The target is a DUF1492 domain-containing protein from Lachnospiraceae.

Target sequence: MTAKEYLMQLHILDTKIAQKIEEYEQLQSVVKGKGISYEGDRVQTSSDNIQEKCIVEYTDIEKNINSLIVQYIKRKDKIINEIHQLQDPRFIRILYDHYVPDKNHHTKCLEEIAVDMKYSYDRVRHMHGHALLAFQKIIKHDTQ

Starting nanobody, numbered sequentially along the chain: EVQLVESGGGLVQAGGSLRLSCVASGITVSKRYLAWYRQPPGNERDWVATIFGSSINYADSVKGRFTVSRDNAKNTLYLQMNSLEPEDTATYYCWDYQNDIWGQGTLVTVSS

All structures and effects on binding described here come from computational prediction, not laboratory measurement.

## Variant 1

Problem: Does changing the binder's Gly53 to Ala, Asn99 to Lys and Asp100 to Ser improve binding?

Solution: No, predicted binding is worse, and the starting nanobody remains the working design. In its CDR3 loop, Asp100 rests against target Lys103, which Asn99 grazes. Removing a negative charge and adding a positive one beside that lysine may be unfavorable, but the variant has no reliable placement to confirm this.

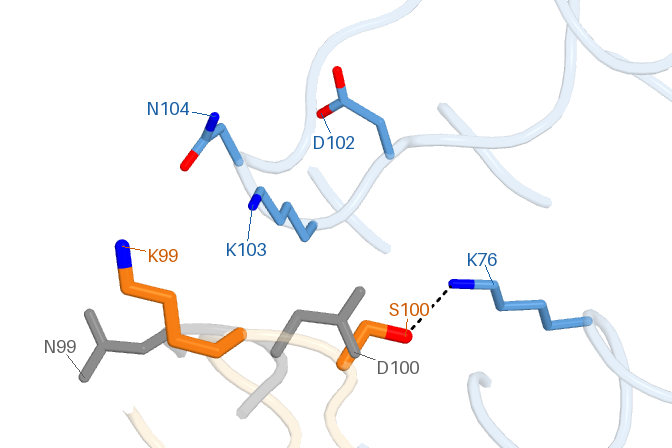
Asp100 to Ser and Asn99 to Lys, with old side chains gray, new ones orange, and target Lys76, Asp102, Lys103 and Asn104 blue. These views use one predicted model apiece and draw its polar contacts as dashes; the text goes by what most predictions agree on, which may be fewer bonds.

## Variant 2

Problem: Is a binder with Gly53 to Arg, Ser55 to Thr, Ile56 to Thr and Tyr97 to Phe an improvement over the working design?

Solution: No, it is a predicted step backward. Binder Tyr97 hydrogen bonds to target Asp14, and Phe lacks the necessary hydroxyl. With the new complex uncertain, however, the three CDR2 mutations could equally be responsible.

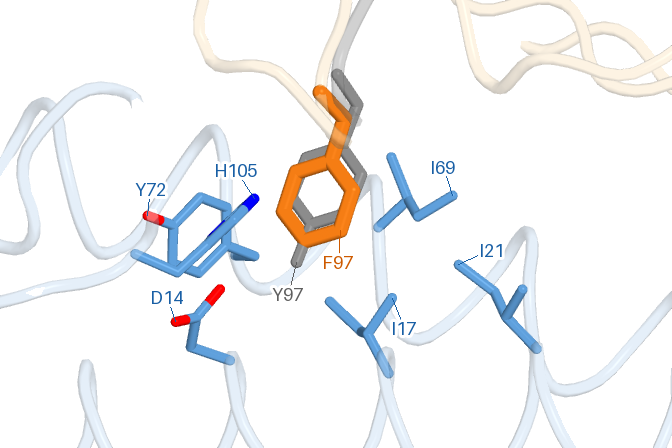
Tyr97 to Phe near target Asp14, Ile17, Ile69 and Tyr72.

## Variant 3

Problem: With Ser54 to Lys, Ser55 to Asn, Asn99 to Thr and Asp100 to Ser, does the binder hold on any differently?

Solution: Yes, it is predicted to lose hold. In the working design, Ser54 hydrogen bonds to target Glu62, and Ser55 to target Asn66. Longer side chains may not fit that close geometry, though their contacts cannot be assigned.

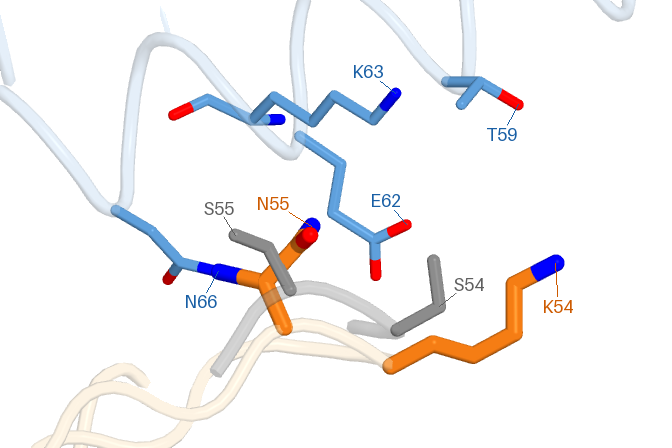
Ser55 to Asn and Ser54 to Lys near target Glu62, Lys63 and Asn66.

## Variant 4

Problem: What would you expect from Ile51 to Phe, Phe52 to Tyr, Ser55 to Lys and Asp100 to Trp in the binder?

Solution: Expect weaker binding. Binder Phe52 lies against target Tyr24, Glu62 and Ile65, and binder Ser55 touches target Lys63. Every mutation adds bulk, and Lys55 could bring like charges together. No dependable structure emerges to test either idea.

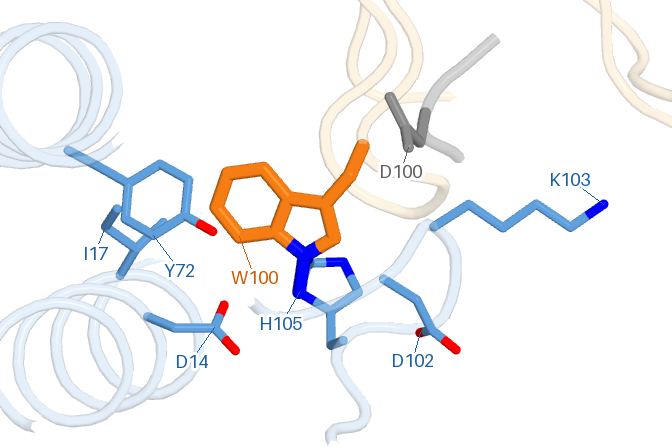
Asp100 to Trp near target Tyr72, Lys103 and His105.

## Variant 5

Problem: If the working design acquires Tyr33 to Asn, Gly53 to Leu, Ile56 to Val and Tyr97 to Ile, which way does binding move?

Solution: Downward, in the prediction. Binder Tyr33 and Tyr97 both lean on target Ile69, and both rings disappear here. How their replacements sit is unresolved, so the contacts do not identify a cause.

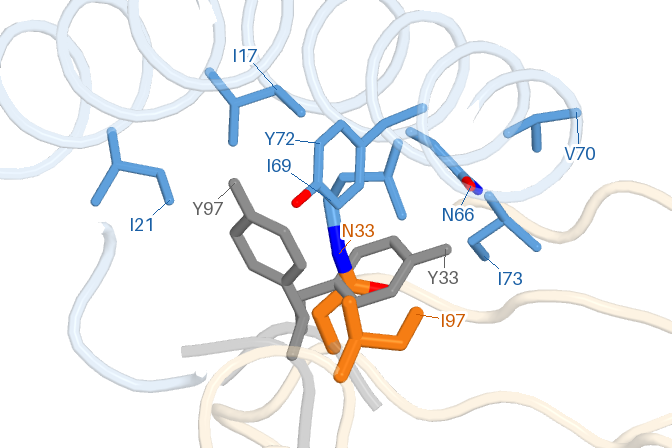
Tyr97 to Ile and Tyr33 to Asn near target Ile17, Ile21 and Ile69.

## Variant 6

Problem: Does a binder with Thr50 to His, Tyr97 to Lys and Asp100 to Glu outperform the working design?

Solution: No, it is predicted to underperform. Binder Thr50 hydrogen bonds to target Asn66 and touches Val70. His may crowd that spot, while Lys97 could put a charge beside the target's nonpolar Ile17 and Ile69. Both are guesses, since the variant's placement is unclear.

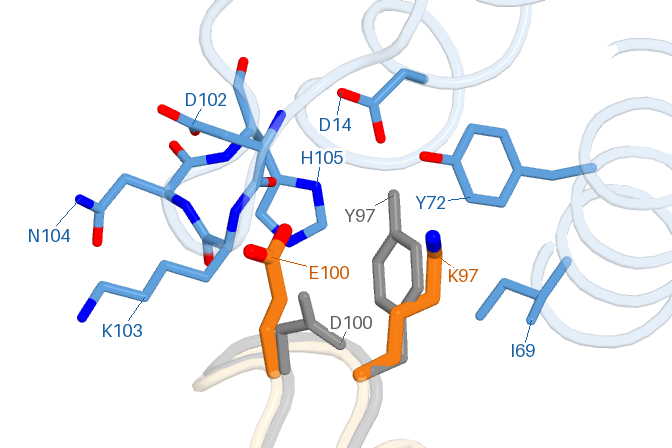
Tyr97 to Lys and Asp100 to Glu, overlaid on the working design's pose, near target Asp14, Tyr72 and Lys103.

## Variant 7

Problem: Does changing the binder's Phe52 to Ile, Ser55 to Tyr and Asn57 to Thr improve binding?

Solution: No, computed binding worsens. Binder Ser55 and Asn57 both hydrogen bond to target Asn66, while Phe52 offers target Tyr24 an aromatic partner. Changing all three may spoil the fit of CDR2, though the new arrangement is uncertain.

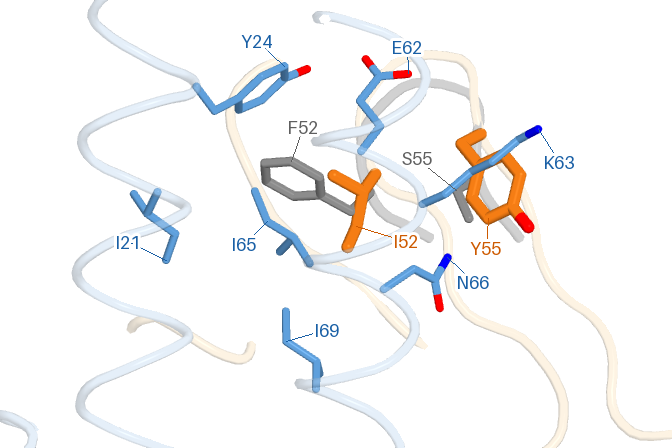
Phe52 to Ile and Ser55 to Tyr near target Tyr24, Glu62, Ile65 and Asn66.

## Variant 8

Problem: Is a binder carrying Gly53 to Arg, Ile56 to Thr and Gln98 to Arg an improvement?

Solution: No, the prediction is a step backward. Binder Gln98 lies against target Ile21, a hydrophobic neighbor that may suit charged Arg poorly. Without a trustworthy complex, the other two mutations remain suspects too.

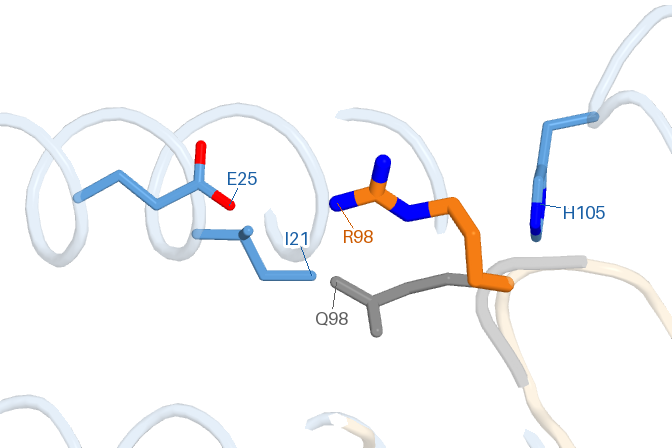
Gln98 to Arg near target Ile21, Glu25 and His105.

## Variant 9

Problem: If we swap in Ser54 to Lys, Ser55 to His, Ile56 to Tyr and Tyr97 to Thr, does the binder's hold change?

Solution: Yes, its modelled hold weakens. As in variant 3, larger residues replace the serines that bond to target Glu62 and Asn66. Crowding is again plausible, but the model settles on no clear arrangement.

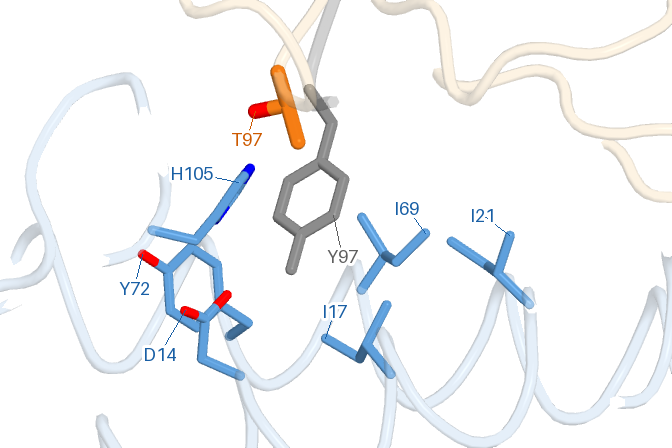
Tyr97 to Thr, overlaid on the working design's pose, near target Asp14, Ile69 and His105.

## Variant 10

Problem: What would you expect if the binder receives Tyr33 to Met, Ile51 to His, Ser55 to Val and Asp100 to Asn?

Solution: Weaker binding is expected. Val55 has no hydroxyl to offer target Asn66, and Asn100 has no charge to complement target Lys103. Either loss could matter, but the new contacts are unknown.

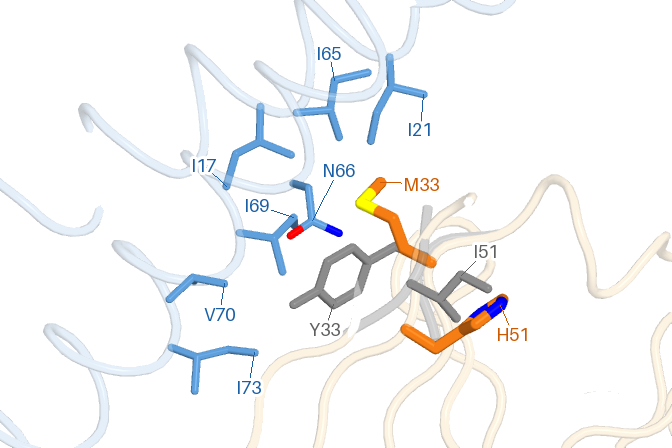
Tyr33 to Met and Ile51 to His near target Ile21, Asn66 and Ile69.

## Variant 11

Problem: Suppose the working design takes Ile51 to Asn, Ser55 to Tyr and Tyr97 to Trp. Where does binding go?

Solution: Downward, as computed. Binder Ser55 nestles against target Glu62, Lys63 and Asn66, where a ring may not fit. Variant 7 shares that mutation, but neither variant isolates it or docks convincingly.

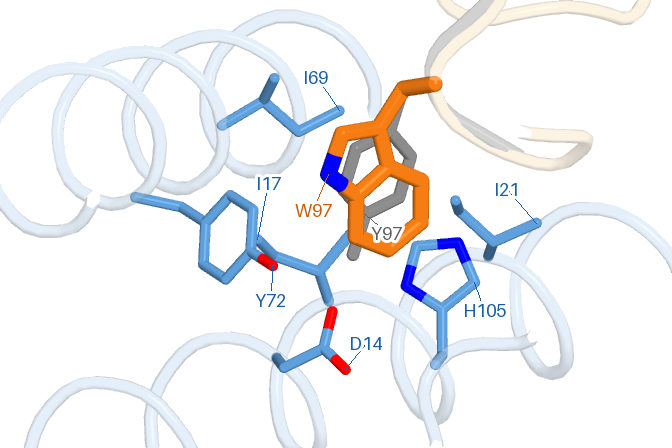
Tyr97 to Trp, overlaid on the working design's pose, near target Asp14, Ile17 and Tyr72.

## Variant 12

Problem: Does a binder with Thr50 to Trp, Phe52 to Tyr, Ile56 to His and Asn57 to Thr outperform the working design?

Solution: No, it underperforms in the prediction. Binder Thr50 and Asn57 both contact target Asn66 and Val70. The much larger Trp50 might push that helix away, although no reliable structure shows this.

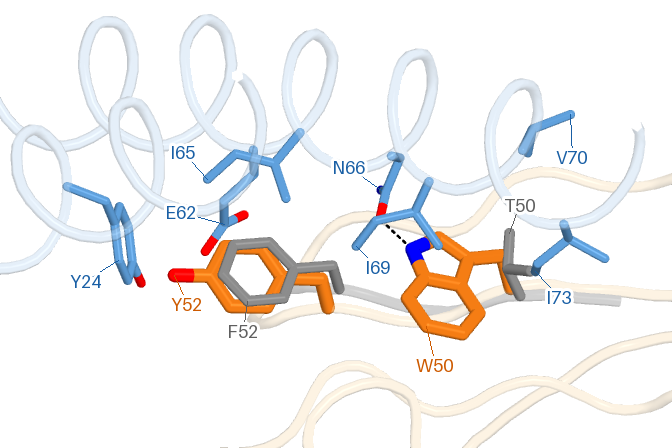
Phe52 to Tyr and Thr50 to Trp near target Tyr24, Asn66 and Val70.

## Variant 13

Problem: Does changing the binder's Thr28 to Asp, Tyr33 to Ile and Gly53 to Val improve binding?

Solution: Yes, predicted binding improves, and this becomes the working design. In CDR1, Ile33 keeps the tyrosine's contact with target Ile69 and adds Ile21. In CDR2, Val53 presses on target Glu62, which glycine only brushes. Binder position 28 makes no steady contact before or after.

Elsewhere, binder Thr50's hydrogen bond to target Asn66 now involves backbone, and binder Gln98 loses its bond to target His105. Added packing by the two branched, nonpolar side chains plausibly explains the gain, though neither is tested alone.

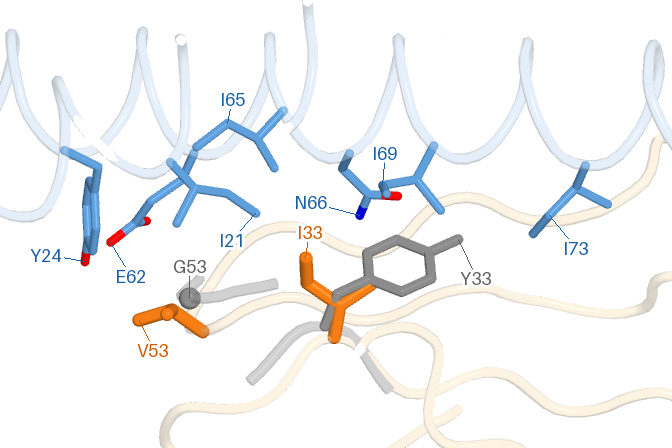
Tyr33 to Ile and Gly53 to Val near target Ile21, Glu62 and Ile69.

## Variant 14

Problem: Is a binder with Ile56 to Asp, Asn57 to Leu, Tyr97 to Asn and Asn99 to Met an improvement over the new working design?

Solution: Yes, a large predicted improvement, and all four mutations carry forward. The binder shifts on the target. Its Asn97 gives up the tyrosine's contacts with target Asp14, Ile17, Ile69 and Tyr72 and makes a backbone hydrogen bond to His105. Where binder Asn99 only grazes target Lys103, Met99 lies against target Asn104, and their backbones hydrogen bond.

In CDR2, Leu57 trades a hydrogen bond to target Asn66 and contact with Val70 for packing along Lys63, still touching Asn66. Binder Asp56 has no steady partner, and binder Ile33 leaves target Ile69. The mutations together may let CDR3 settle more closely against the target's loop, outweighing the lost contacts.

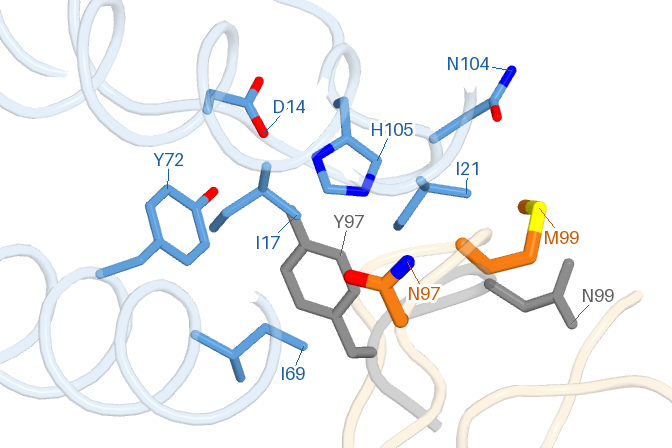
Tyr97 to Asn and Asn99 to Met near target Asp14, Tyr72, Asn104 and His105.

## Variant 15

Problem: With Asp28 to Thr, Leu57 to Asn, Asn97 to Tyr and Met99 to Asn, does the binder hold on any differently?

Solution: Yes, its predicted hold is far weaker, so the working design stays. The binder shifts, and its Asn57 and Tyr97 recover their hydrogen bonds to target Asn66 and Asp14. However, binder position 99 loses its packing and backbone pairing with target Asn104. The tyrosine's many contacts apparently do not make up for the arrangement they replace.

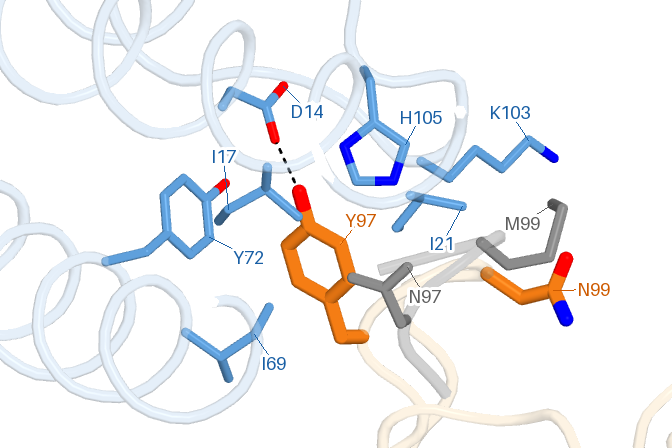
Asn97 to Tyr and Met99 to Asn near target Asp14, Tyr72, Lys103 and His105.

## Variant 16

Problem: What would you expect from Phe52 to Val, Ser55 to Leu, Asp100 to Phe and Ile101 to Val in the binder?

Solution: Expect much weaker binding; the mutations are not kept. In the working design, Asp100 forms a salt bridge with target Lys76 and a hydrogen bond to Tyr72, while Ser55 bonds to target Glu62. Nonpolar Phe and Leu side chains can do none of this. The valines also offer less surface where binder Phe52 meets target Tyr24 and Ile65, and Ile101 meets target Lys103. Any of these could contribute, as the variant cannot be placed with confidence.

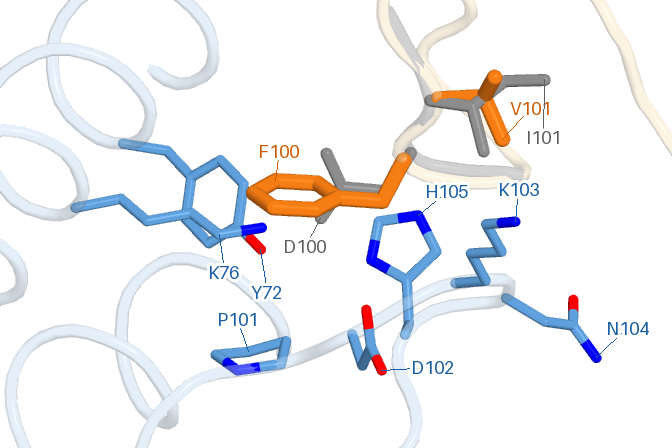
Asp100 to Phe and Ile101 to Val, overlaid on the working design's pose, near target Tyr72, Lys76 and Lys103.

## Variant 17

Problem: If the working design acquires Leu57 to Asn, Asn97 to Tyr and Met99 to Ser, which way does binding move?

Solution: Sharply downward in the prediction, so the working design stands. The pose shifts, and binder Tyr97 returns to target Asp14 and its hydrophobic neighbors. Binder Ser99 misses target Asn104, and the salt bridge from binder Arg45 to target Asp77 disappears. Unlike variant 15, this one retains Asp28, which points to binder positions 57, 97 and 99 as a group.

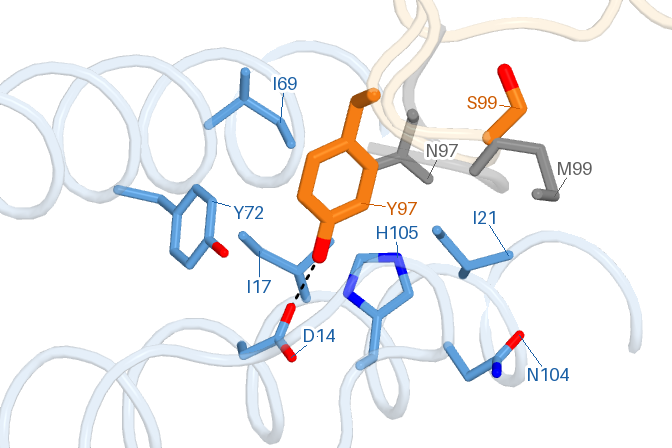
Asn97 to Tyr and Met99 to Ser near target Asp14, Tyr72, Asn104 and His105.

## What the target favors

The best design is variant 14, predicted to bind far better than the start, with a confidently modelled interface. It carries Thr28 to Asp, Tyr33 to Ile, Gly53 to Val, Ile56 to Asp, Asn57 to Leu, Tyr97 to Asn and Asn99 to Met.

Final sequence: EVQLVESGGGLVQAGGSLRLSCVASGIDVSKRILAWYRQPPGNERDWVATIFVSSDLYADSVKGRFTVSRDNAKNTLYLQMNSLEPEDTATYYCWDNQMDIWGQGTLVTVSS

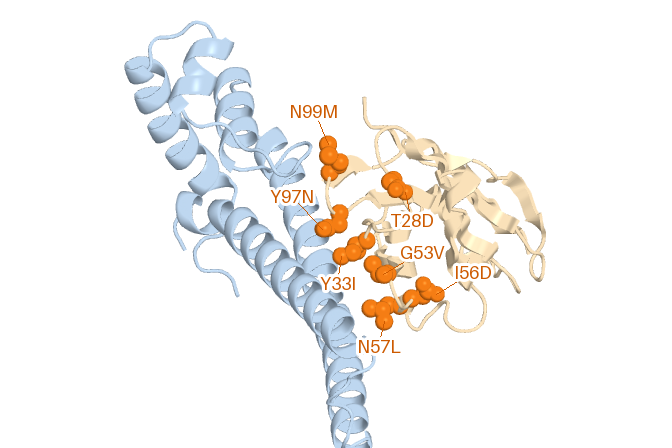
The final complex, with the target pale blue, the binder pale orange and side chains that differ from the start as orange spheres.

Along the target's helices, the predictions favor nonpolar and aromatic side chains. Binder Ile33 meets target Ile21, Phe52 covers target Tyr24 and Ile65, and Leu57 lies along target Lys63 and Asn66. The binder's Tyr37, Trp47, Trp95 and Trp102, never varied, together cover target Ile69, Val70 and Ile73.

Around this patch, they favor small hydroxyl groups and complementary charges. Binder Thr50 and Ser55 bond to target Asn66 and Glu62, respectively, and binder Arg45 and Asp100 pair with target Asp77 and Lys76. At the target's loop, they favor backbone hydrogen bonds to His105 and Asn104, made by a compact, polar Asn97 and a flexible, nonpolar Met99.

The predictions disfavor combinations that enlarge binder positions 50 or 55, replace Phe52 or Asp100, or restore Asn57 and Tyr97 while removing Met99. Because every variant changes several residues, these cautions apply more firmly to the combinations than to any single mutation.